Substitutions in a minibinder against mimecan

The target is mimecan: MPTCRRCVCLSGSVYCEEVTPEMSSVPALPKETAYLYARFNRIRRIRHQDFVDMAALKRIDLTGNLISEIEDGAFAKLPRLEELNLSENRLSRVPALPGRLLAFNGNSNQLRSQGKLTRLAYLYLGNNELTAVPQLPESLHVVHLHPGSGV

The starting binder: EEEEIEMIEKMIPEVDEKLEEFKEARRERKRGGGGGGEVKKLEKEGRKMFIKLLKPFQDYSDDHPPPDELEEQILAFKDDFERLLWRDED

Structure prediction before any mutation:
Amino acid sequence: MPTCRRCVCLSGSVYCEEVTPEMSSVPALPKETAYLYARFNRIRRIRHQDFVDMAALKRIDLTGNLISEIEDGAFAKLPRLEELNLSENRLSRVPALPGRLLAFNGNSNQLRSQGKLTRLAYLYLGNNELTAVPQLPESLHVVHLHPGSGV
Amino acid sequence: EEEEIEMIEKMIPEVDEKLEEFKEARRERKRGGGGGGEVKKLEKEGRKMFIKLLKPFQDYSDDHPPPDELEEQILAFKDDFERLLWRDED
């Protein structure tokens, strides 16, 4: 429950947007958290334990943090994760994605390749440093790859 | 408690108005391009107001529940707001 003093926790959602005191790591989450909104903080790395046993997570939004390192498997075992937003961070590579992920937003990072993609419907890799035309899954409905375009 | 409820009831129309401003700005961006900075500004302001509106509700407990009508209204509002922020417009 300490997290819910710094953040607002309500009905499966946790809202930790631009919190004080400064948030530099993913906080402990209530077990049944389905939606995490932690925009505009100073989180620097994602550890594999940050989301362990978070079986209900459907959406993670970490827009506008300082993330440069994601430990292997941190997101890949989340069974219900549908949306992962890591835009406006400091990533150099796309992390391993869970197989049921519907949307990945990696806009405004320092990505050089798309990595290994799952069957996504939405992929945002704009404003990055991509060096080659990616091979994209046929499932994609929306794709944004260009610097400064598409959002 | 009663002062907190009055504050919440006053905030609801303010958050509603901000959400309508955001929706309108997003529609105008789609029609003519331009205005992406305005959409981002309104989204951030709306998210702050929305989170501030929800904060009093996390302090309720089984011993001190919120009024049923207010709780239903806030949860419906929460569902709409989360859908708005994460749903692509068709």

Every structure and binding outcome here comes from computational prediction, and none is measured.

Q: Would you keep the L54N, L75A mutant or drop it?

A: Drop it; predicted binding suffers badly. The binder's Leu54, in helix 2, lies against target Leu10 and Tyr15, while its Leu75, in helix 3, only grazes target Ser11. The mutant has no dependable docking position. Polar asparagine on a hydrophobic patch is a plausible cause, though the substitutions are not separated. The starting design remains the template, the best so far.

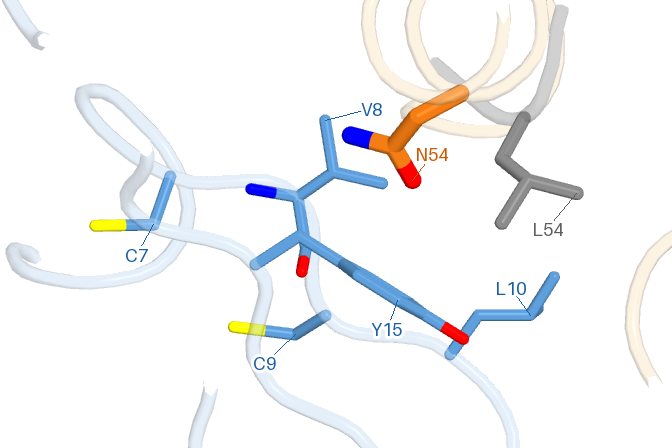
L54N overlaid on the template's pose near target Val8, Leu10 and Tyr15, with the old side chain gray, the new orange and target residues blue. These views use one predicted model apiece and draw its polar contacts as dashes; the description keeps to bonds found in a majority of the models.

Q: Which direction does predicted affinity move with F50R and W86S?

A: Sharply downward. In the template, helix 2's Phe50 rests on target Tyr15, and helix 3's Trp86 covers target Arg59, Asp61, Glu83 and Asn85. The mutant cannot be placed reliably. Trading broad aromatic surfaces for a charge and a small hydroxyl probably costs packing, in unknown shares.

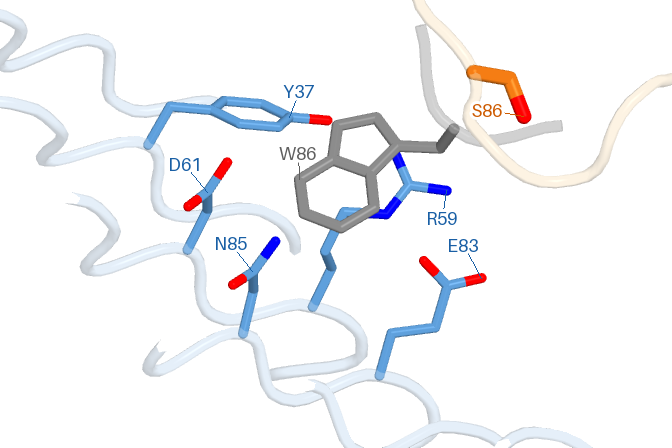
W86S overlaid on the template's pose, near target Arg59, Asp61, Glu83 and Asn85.

Q: Is W86Y alone predicted to be affinity-enhancing, affinity-reducing or affinity-neutral?

A: Affinity-neutral. The new tyrosine leaves tryptophan's patch and settles against target Tyr15, Tyr37 and Arg39. One aromatic contact surface apparently compensates for another, and the template stays.

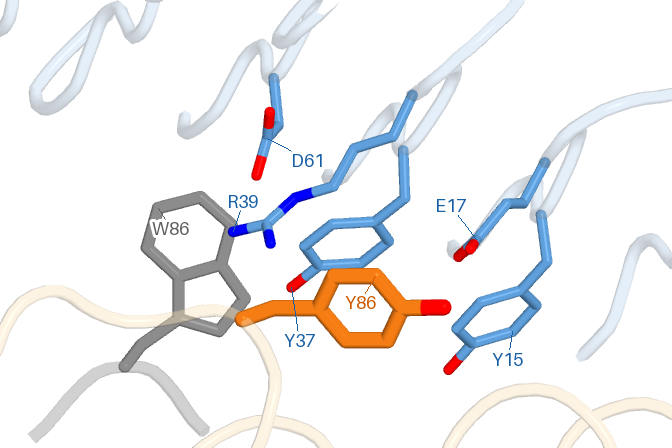
W86Y near target Tyr15, Tyr37 and Arg39, with the template overlaid on the new pose.

Q: What's the verdict on R47H with F50N?

A: Very unfavourable, with much weaker predicted binding. The binder's Arg47, in helix 2, forms salt bridges to target Glu17 and Asp61, although it also presses against the like-charged target Arg39. Histidine is shorter and mostly uncharged, and asparagine cannot reproduce Phe50's ring packing on target Tyr15. No convincing complex emerges, and either substitution could be responsible.

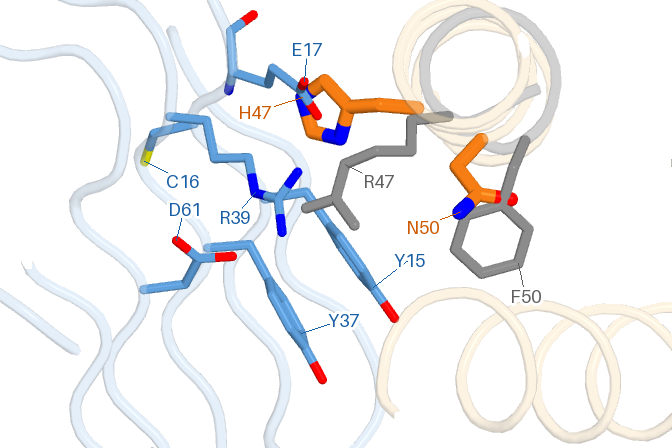
R47H and F50N overlaid on the template's pose, near target Tyr15, Glu17, Arg39 and Asp61.

Q: Should we expect the Q58P mutant to bind worse than the template?

A: Yes, far worse in the prediction, which finds no secure binding arrangement. Gln58, in the binder's helix 2, hydrogen-bonds to the backbone of target Cys4 and Cys9. Proline cannot make those bonds and tends to distort helices, so the damage may be twofold.

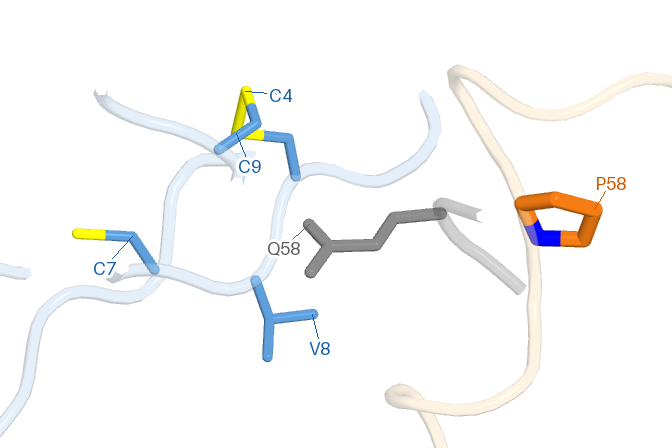
Q58P near target Cys4, Cys7, Val8 and Cys9.

Q: Would you keep or drop the mutant carrying I51L and F57S?

A: Drop it; modelled binding suffers. Both positions lie in helix 2. Ile51 touches target Val8, Tyr15 and Glu17, and leucine keeps the Val8 and Tyr15 contacts. Phe57 leans on target Leu10, which serine hardly reaches. The binder's Lys55 also loses target Val8. Thinner hydrophobic packing is a reasonable explanation, without singling out either substitution.

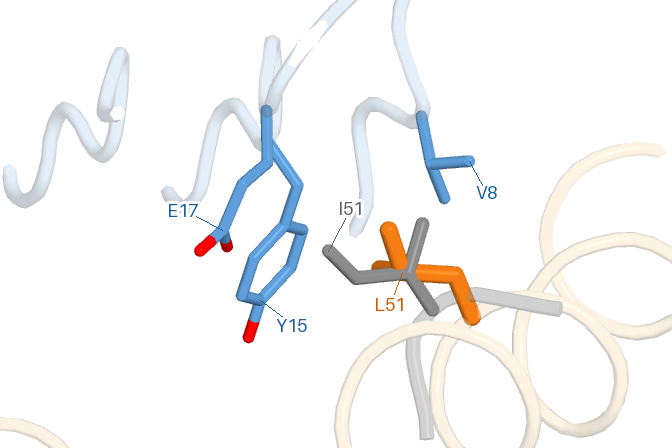
I51L near target Val8, Tyr15 and Glu17.

Q: Which way does K78M move the computed affinity?

A: Downward. Lys78, in the binder's helix 3, hydrogen-bonds to target Ser13. Methionine gives up that bond and lies against target Tyr15. The binder shifts, its Ile51 leaving target Val8 and its Leu54 leaving target Leu10, despite new contacts with target Ser11. Lysine's polar tip may help hold the helices in register.

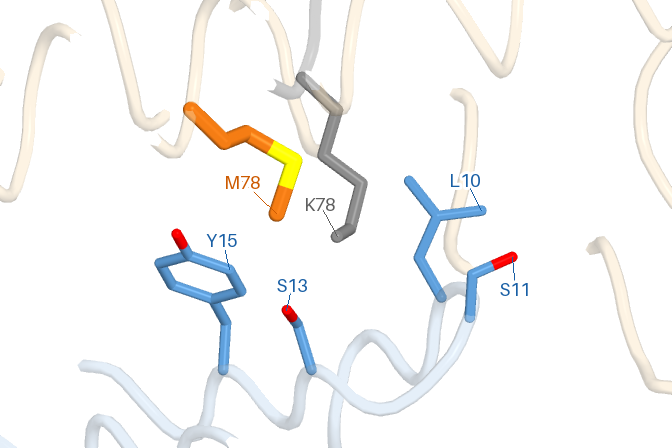
K78M near target Leu10, Ser11, Ser13 and Tyr15.

Q: How would you categorise the predicted effect of L54Q with E82K?

A: Strongly affinity-reducing, with no trustworthy docked structure. Glutamine puts a polar group where the binder's Leu54 meets target Leu10 and Tyr15. Glu82, in helix 3, hydrogen-bonds to target Ser13 and Tyr15 and rests on target Tyr37; lysine cannot accept those bonds and reverses the charge. Either change could be enough.

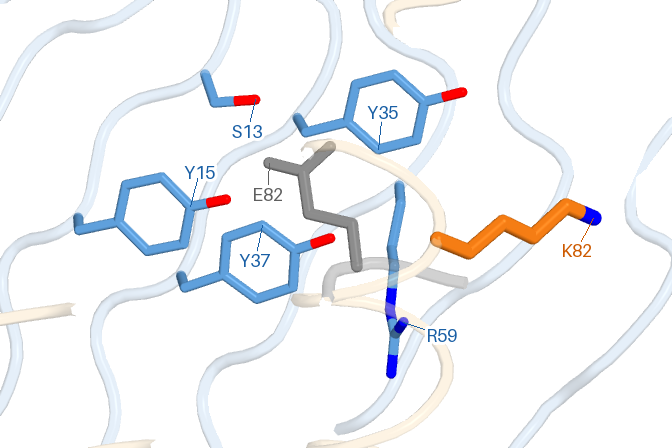
E82K near target Ser13, Tyr15, Tyr37 and Arg59.

Q: What's the verdict on D88V?

A: Neutral; predicted binding is about unchanged. Asp88, in the loop at the binder's tail, only brushes target Tyr124, and valine makes no lasting contact. Little seems to be lost or gained, so the template stands.

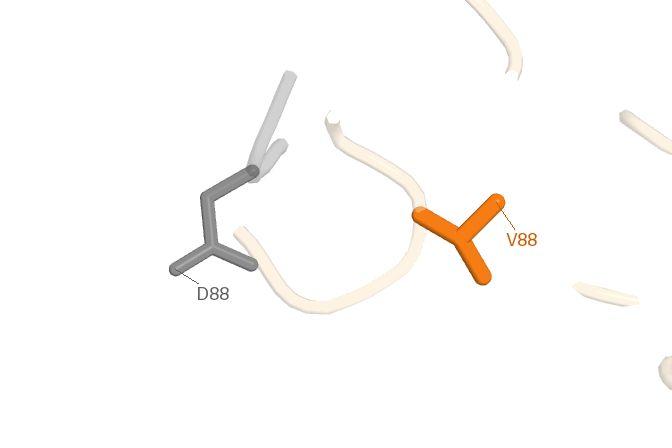
D88V, with the template overlaid on the new pose and no target residue close enough to draw.

Q: Should the E82H, W86Y mutant bind worse than the template?

A: Yes, it is predicted to. The binder's His82 keeps the hydrogen bond to target Tyr15 and the packing on Tyr37, but loses the bond to Ser13. Its Tyr86 meets target Tyr37 and Arg39, and its Glu43 loses a salt bridge to that arginine. Since W86Y alone is neutral, suspicion falls on histidine, which seems an incomplete replacement for a carboxylate.

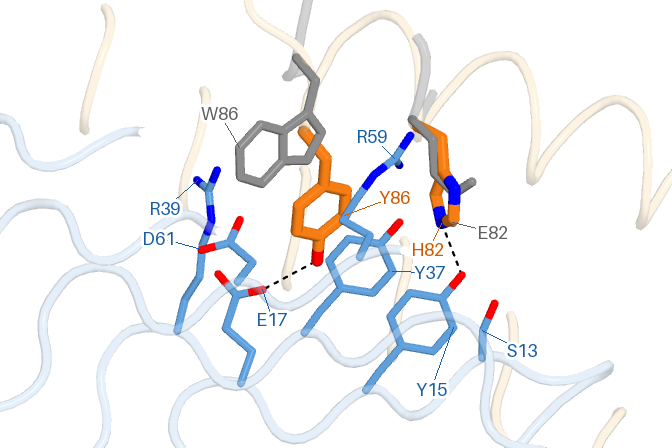
W86Y and E82H near target Ser13, Tyr15, Tyr37 and Arg39, with the template overlaid on the new pose.

Q: Keep or drop R47Y with K78H?

A: Drop it; predicted binding falls steeply, and the mutant finds no reliable seat. Tyrosine replaces the binder's salt-bridging Arg47 with a bulky ring beside target Glu17 and Arg39. Histidine may be too short to reach target Ser13 as Lys78 does. Crowding or the lost bond could matter, but this pair cannot tell us which.

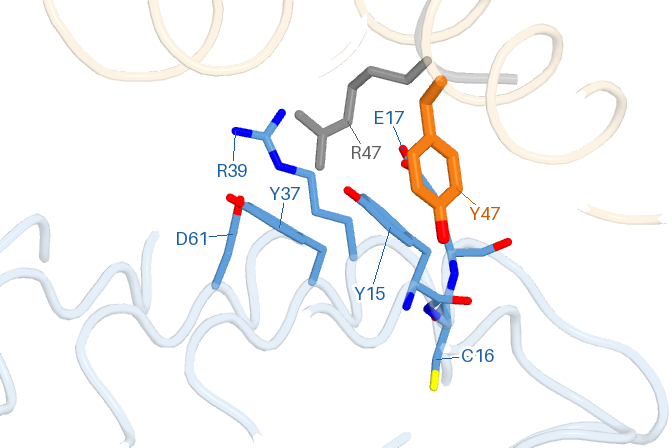
R47Y overlaid on the template's pose, near target Glu17, Arg39 and Asp61.

Q: Where does modelled affinity go with E82K and W86Y?

A: Far downward, again without a credible complex. W86Y is tolerated alone, which points to the binder's Lys82. It removes the acceptor for the hydroxyls of target Ser13 and Tyr15 and probably brings positive charge near target Arg59. Both mutants containing E82K fare very poorly, consistent with a preference for glutamate.

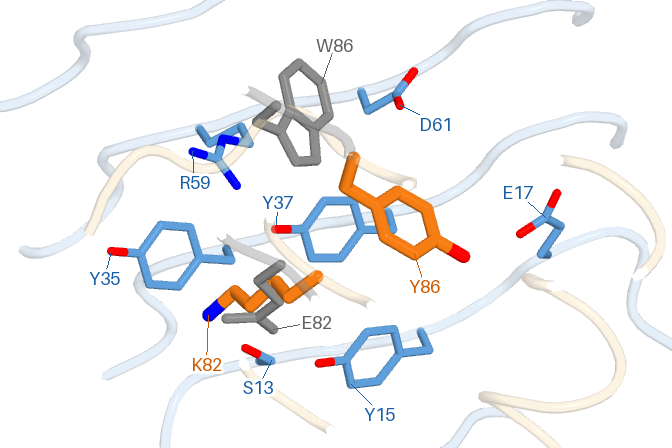
W86Y and E82K overlaid on the template's pose, near target Ser13, Tyr15, Tyr37 and Arg59.

Q: Which category of predicted effect fits K78S with D88S: enhancing, reducing or neutral?

A: Affinity-reducing. The binder's Ser78 hydrogen-bonds to target Tyr15 instead of Ser13, while its Ser88 has no stable partner. The binder slides, trading salt bridges in helix 2 for others in helix 3, and its Ile51 leaves target Val8. The resemblance to K78M suggests that losing lysine matters, though D88S may contribute.

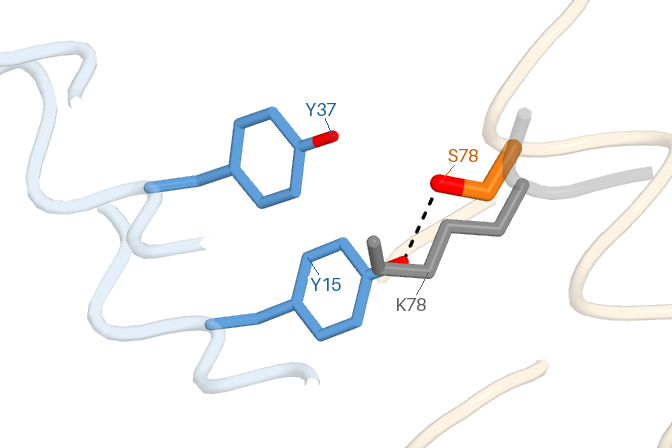
K78S near target Tyr15 and Tyr37, with the template overlaid on the new pose.

Q: What's the verdict on W86Y with D88L?

A: Favourable: predicted binding improves. The binder's Tyr86 again lies on target Tyr15, Tyr37 and Arg39. Leu88, unlike the aspartate it replaces, nestles against target Asn85, Asn105 and Tyr124, with backbone hydrogen bonds to both asparagines. The binder's Arg87 and Glu89 also engage. W86Y alone is neutral, so leucine probably helps anchor the tail, perhaps with tyrosine's assistance; it has more reach than the valine tried earlier. This mutant becomes the template.

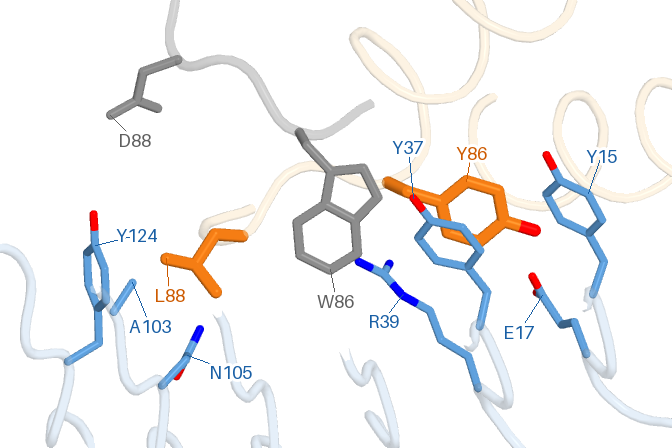
W86Y and D88L near target Tyr37, Arg39, Asn105 and Tyr124, with the previous template overlaid on the new pose.

Q: Would you expect the E20A, I51F mutant to bind worse than this template?

A: Yes, the prediction is much worse. Position 20, in helix 1, makes no sustained target contact with either side chain. The binder's Phe51 touches target Tyr15 and Glu17 but loses isoleucine's contact with Val8. Nearby, binder Leu54 moves from target Leu10 to Val8, and binder Gln58 loses its bond to target Cys9. The ring probably disturbs helix 2's fit, although an indirect effect of E20A is possible.

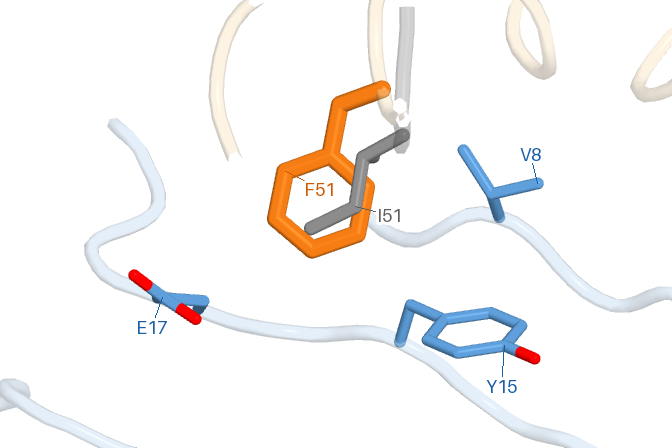
I51F near target Val8, Tyr15 and Glu17.

Q: Would you keep F81A or drop it?

A: Keep it; computed binding improves. Neither phenylalanine nor alanine at this helix 3 position steadily touches the target, so direct contacts do not explain the gain. Binder Leu75 now reaches target Leu10, and binder Leu88 reaches target Ala103, perhaps because less bulk lets the helix settle differently. F81A joins the template.

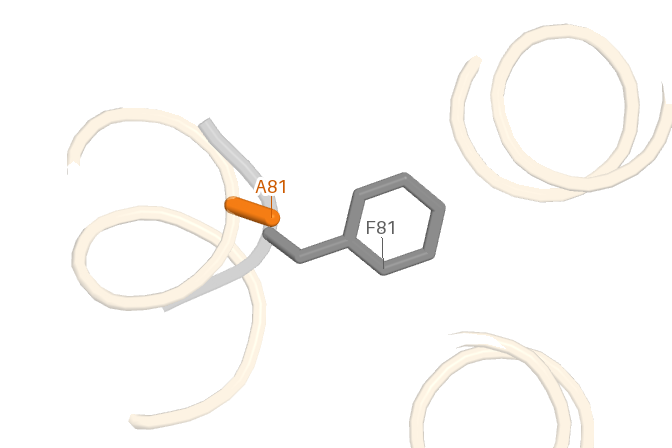
F81A, with no target residue close enough to draw.

Q: Which direction does predicted affinity take with R47G and E89S?

A: Upward. Glycine sacrifices binder Arg47's salt bridge to target Glu17, but also removes a positive charge beside target Arg39. In the tail, Glu89 rests on target Tyr124, whereas Ser89 hydrogen-bonds to target Glu83 and touches Tyr122; a neutral hydroxyl should suit that acidic neighbour. The binder's Lys40 gains a salt bridge to target Glu88 and, with binder Lys44, packs against target Phe40. The credit cannot be divided, but Arg47 is evidently dispensable here. Both substitutions enter the template.

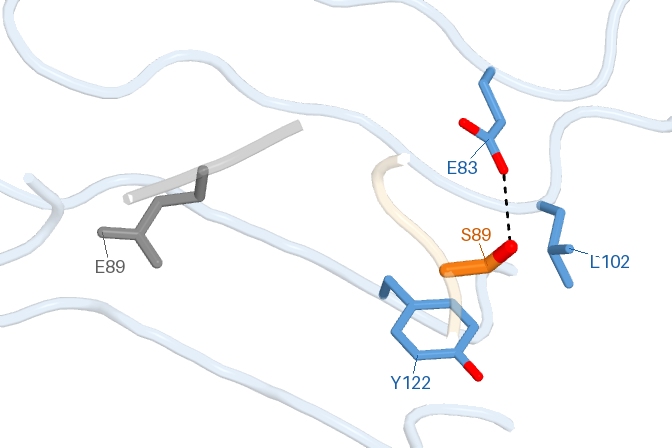
E89S near target Glu83, Leu102 and Tyr122, with the previous template overlaid on the new pose.

Q: How would you categorise I51F with R87I, as predicted?

A: Strongly affinity-reducing. The binder's Phe51 keeps isoleucine's partners and adds target Val19. In the tail, Ile87 packs against target Arg59, which Arg87 only skims. Yet binder Leu54 again abandons target Leu10, and binder Lys55 loses target Val8. The same rearrangement in both I51F mutants suggests that the ring is too bulky, though it is never tested alone. The template stays.

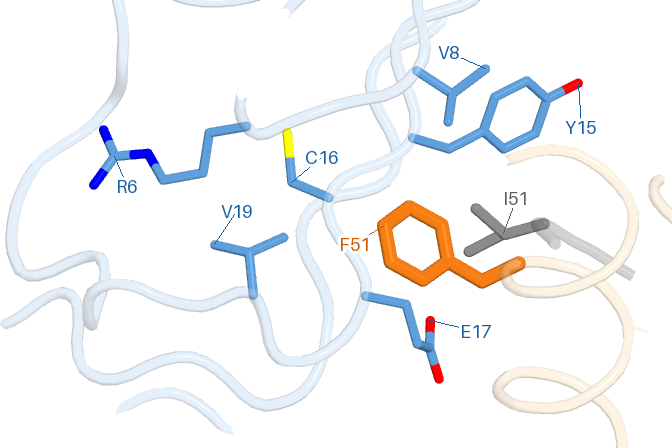
I51F near target Val8, Tyr15, Glu17 and Val19.

The best design overall carries R47G, F81A, W86Y, D88L and E89S. It is predicted to bind far better than the starting design, with a confidently modelled interface.

Its sequence: EEEEIEMIEKMIPEVDEKLEEFKEARRERKRGGGGGGEVKKLEKEGGKMFIKLLKPFQDYSDDHPPPDELEEQILAFKDDAERLLYRLSD

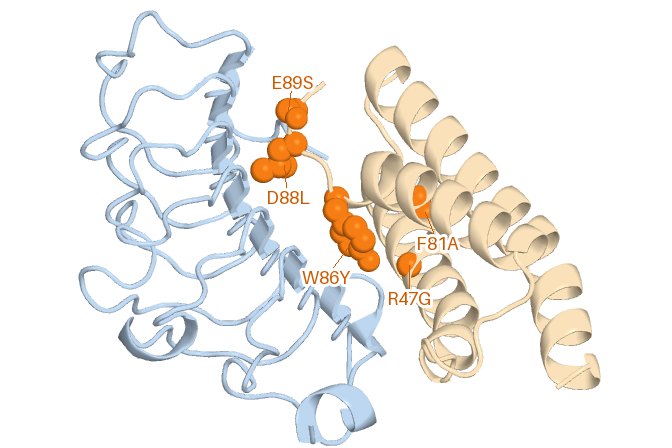
The whole final complex, with the target pale blue, the binder pale orange and side chains that differ from the start as orange spheres.

So what does mimecan want from a binder? The predictions favour a hydrophobic face on helix 2, with binder Phe50, Ile51, Leu54 and Phe57 covering target Val8, Leu10 and Tyr15. Polar anchors surround it: binder Gln58 bonds to the backbone of target Cys4 and Cys9, binder Lys78 to target Ser13, and binder Glu82 to target Ser13 and Tyr15. Binder Lys40, Glu43 and Lys48 pair with target Glu88, Arg39 and Glu18, respectively.

They also favour an attached tail, with an aromatic residue at binder position 86 beside target Tyr37 and Arg39, leucine at 88 against target Asn85, Ala103 and Asn105, and serine at 89 bonding to target Glu83. Small residues suit binder positions 47 and 81 in this design.

The changes to avoid, judging by these predictions, are proline at binder position 58, replacement of Lys78, lysine or histidine at 82, phenylalanine at 51, and polar residues on the hydrophobic face. Only the first two are tested singly, so the others are inferences from paired substitutions.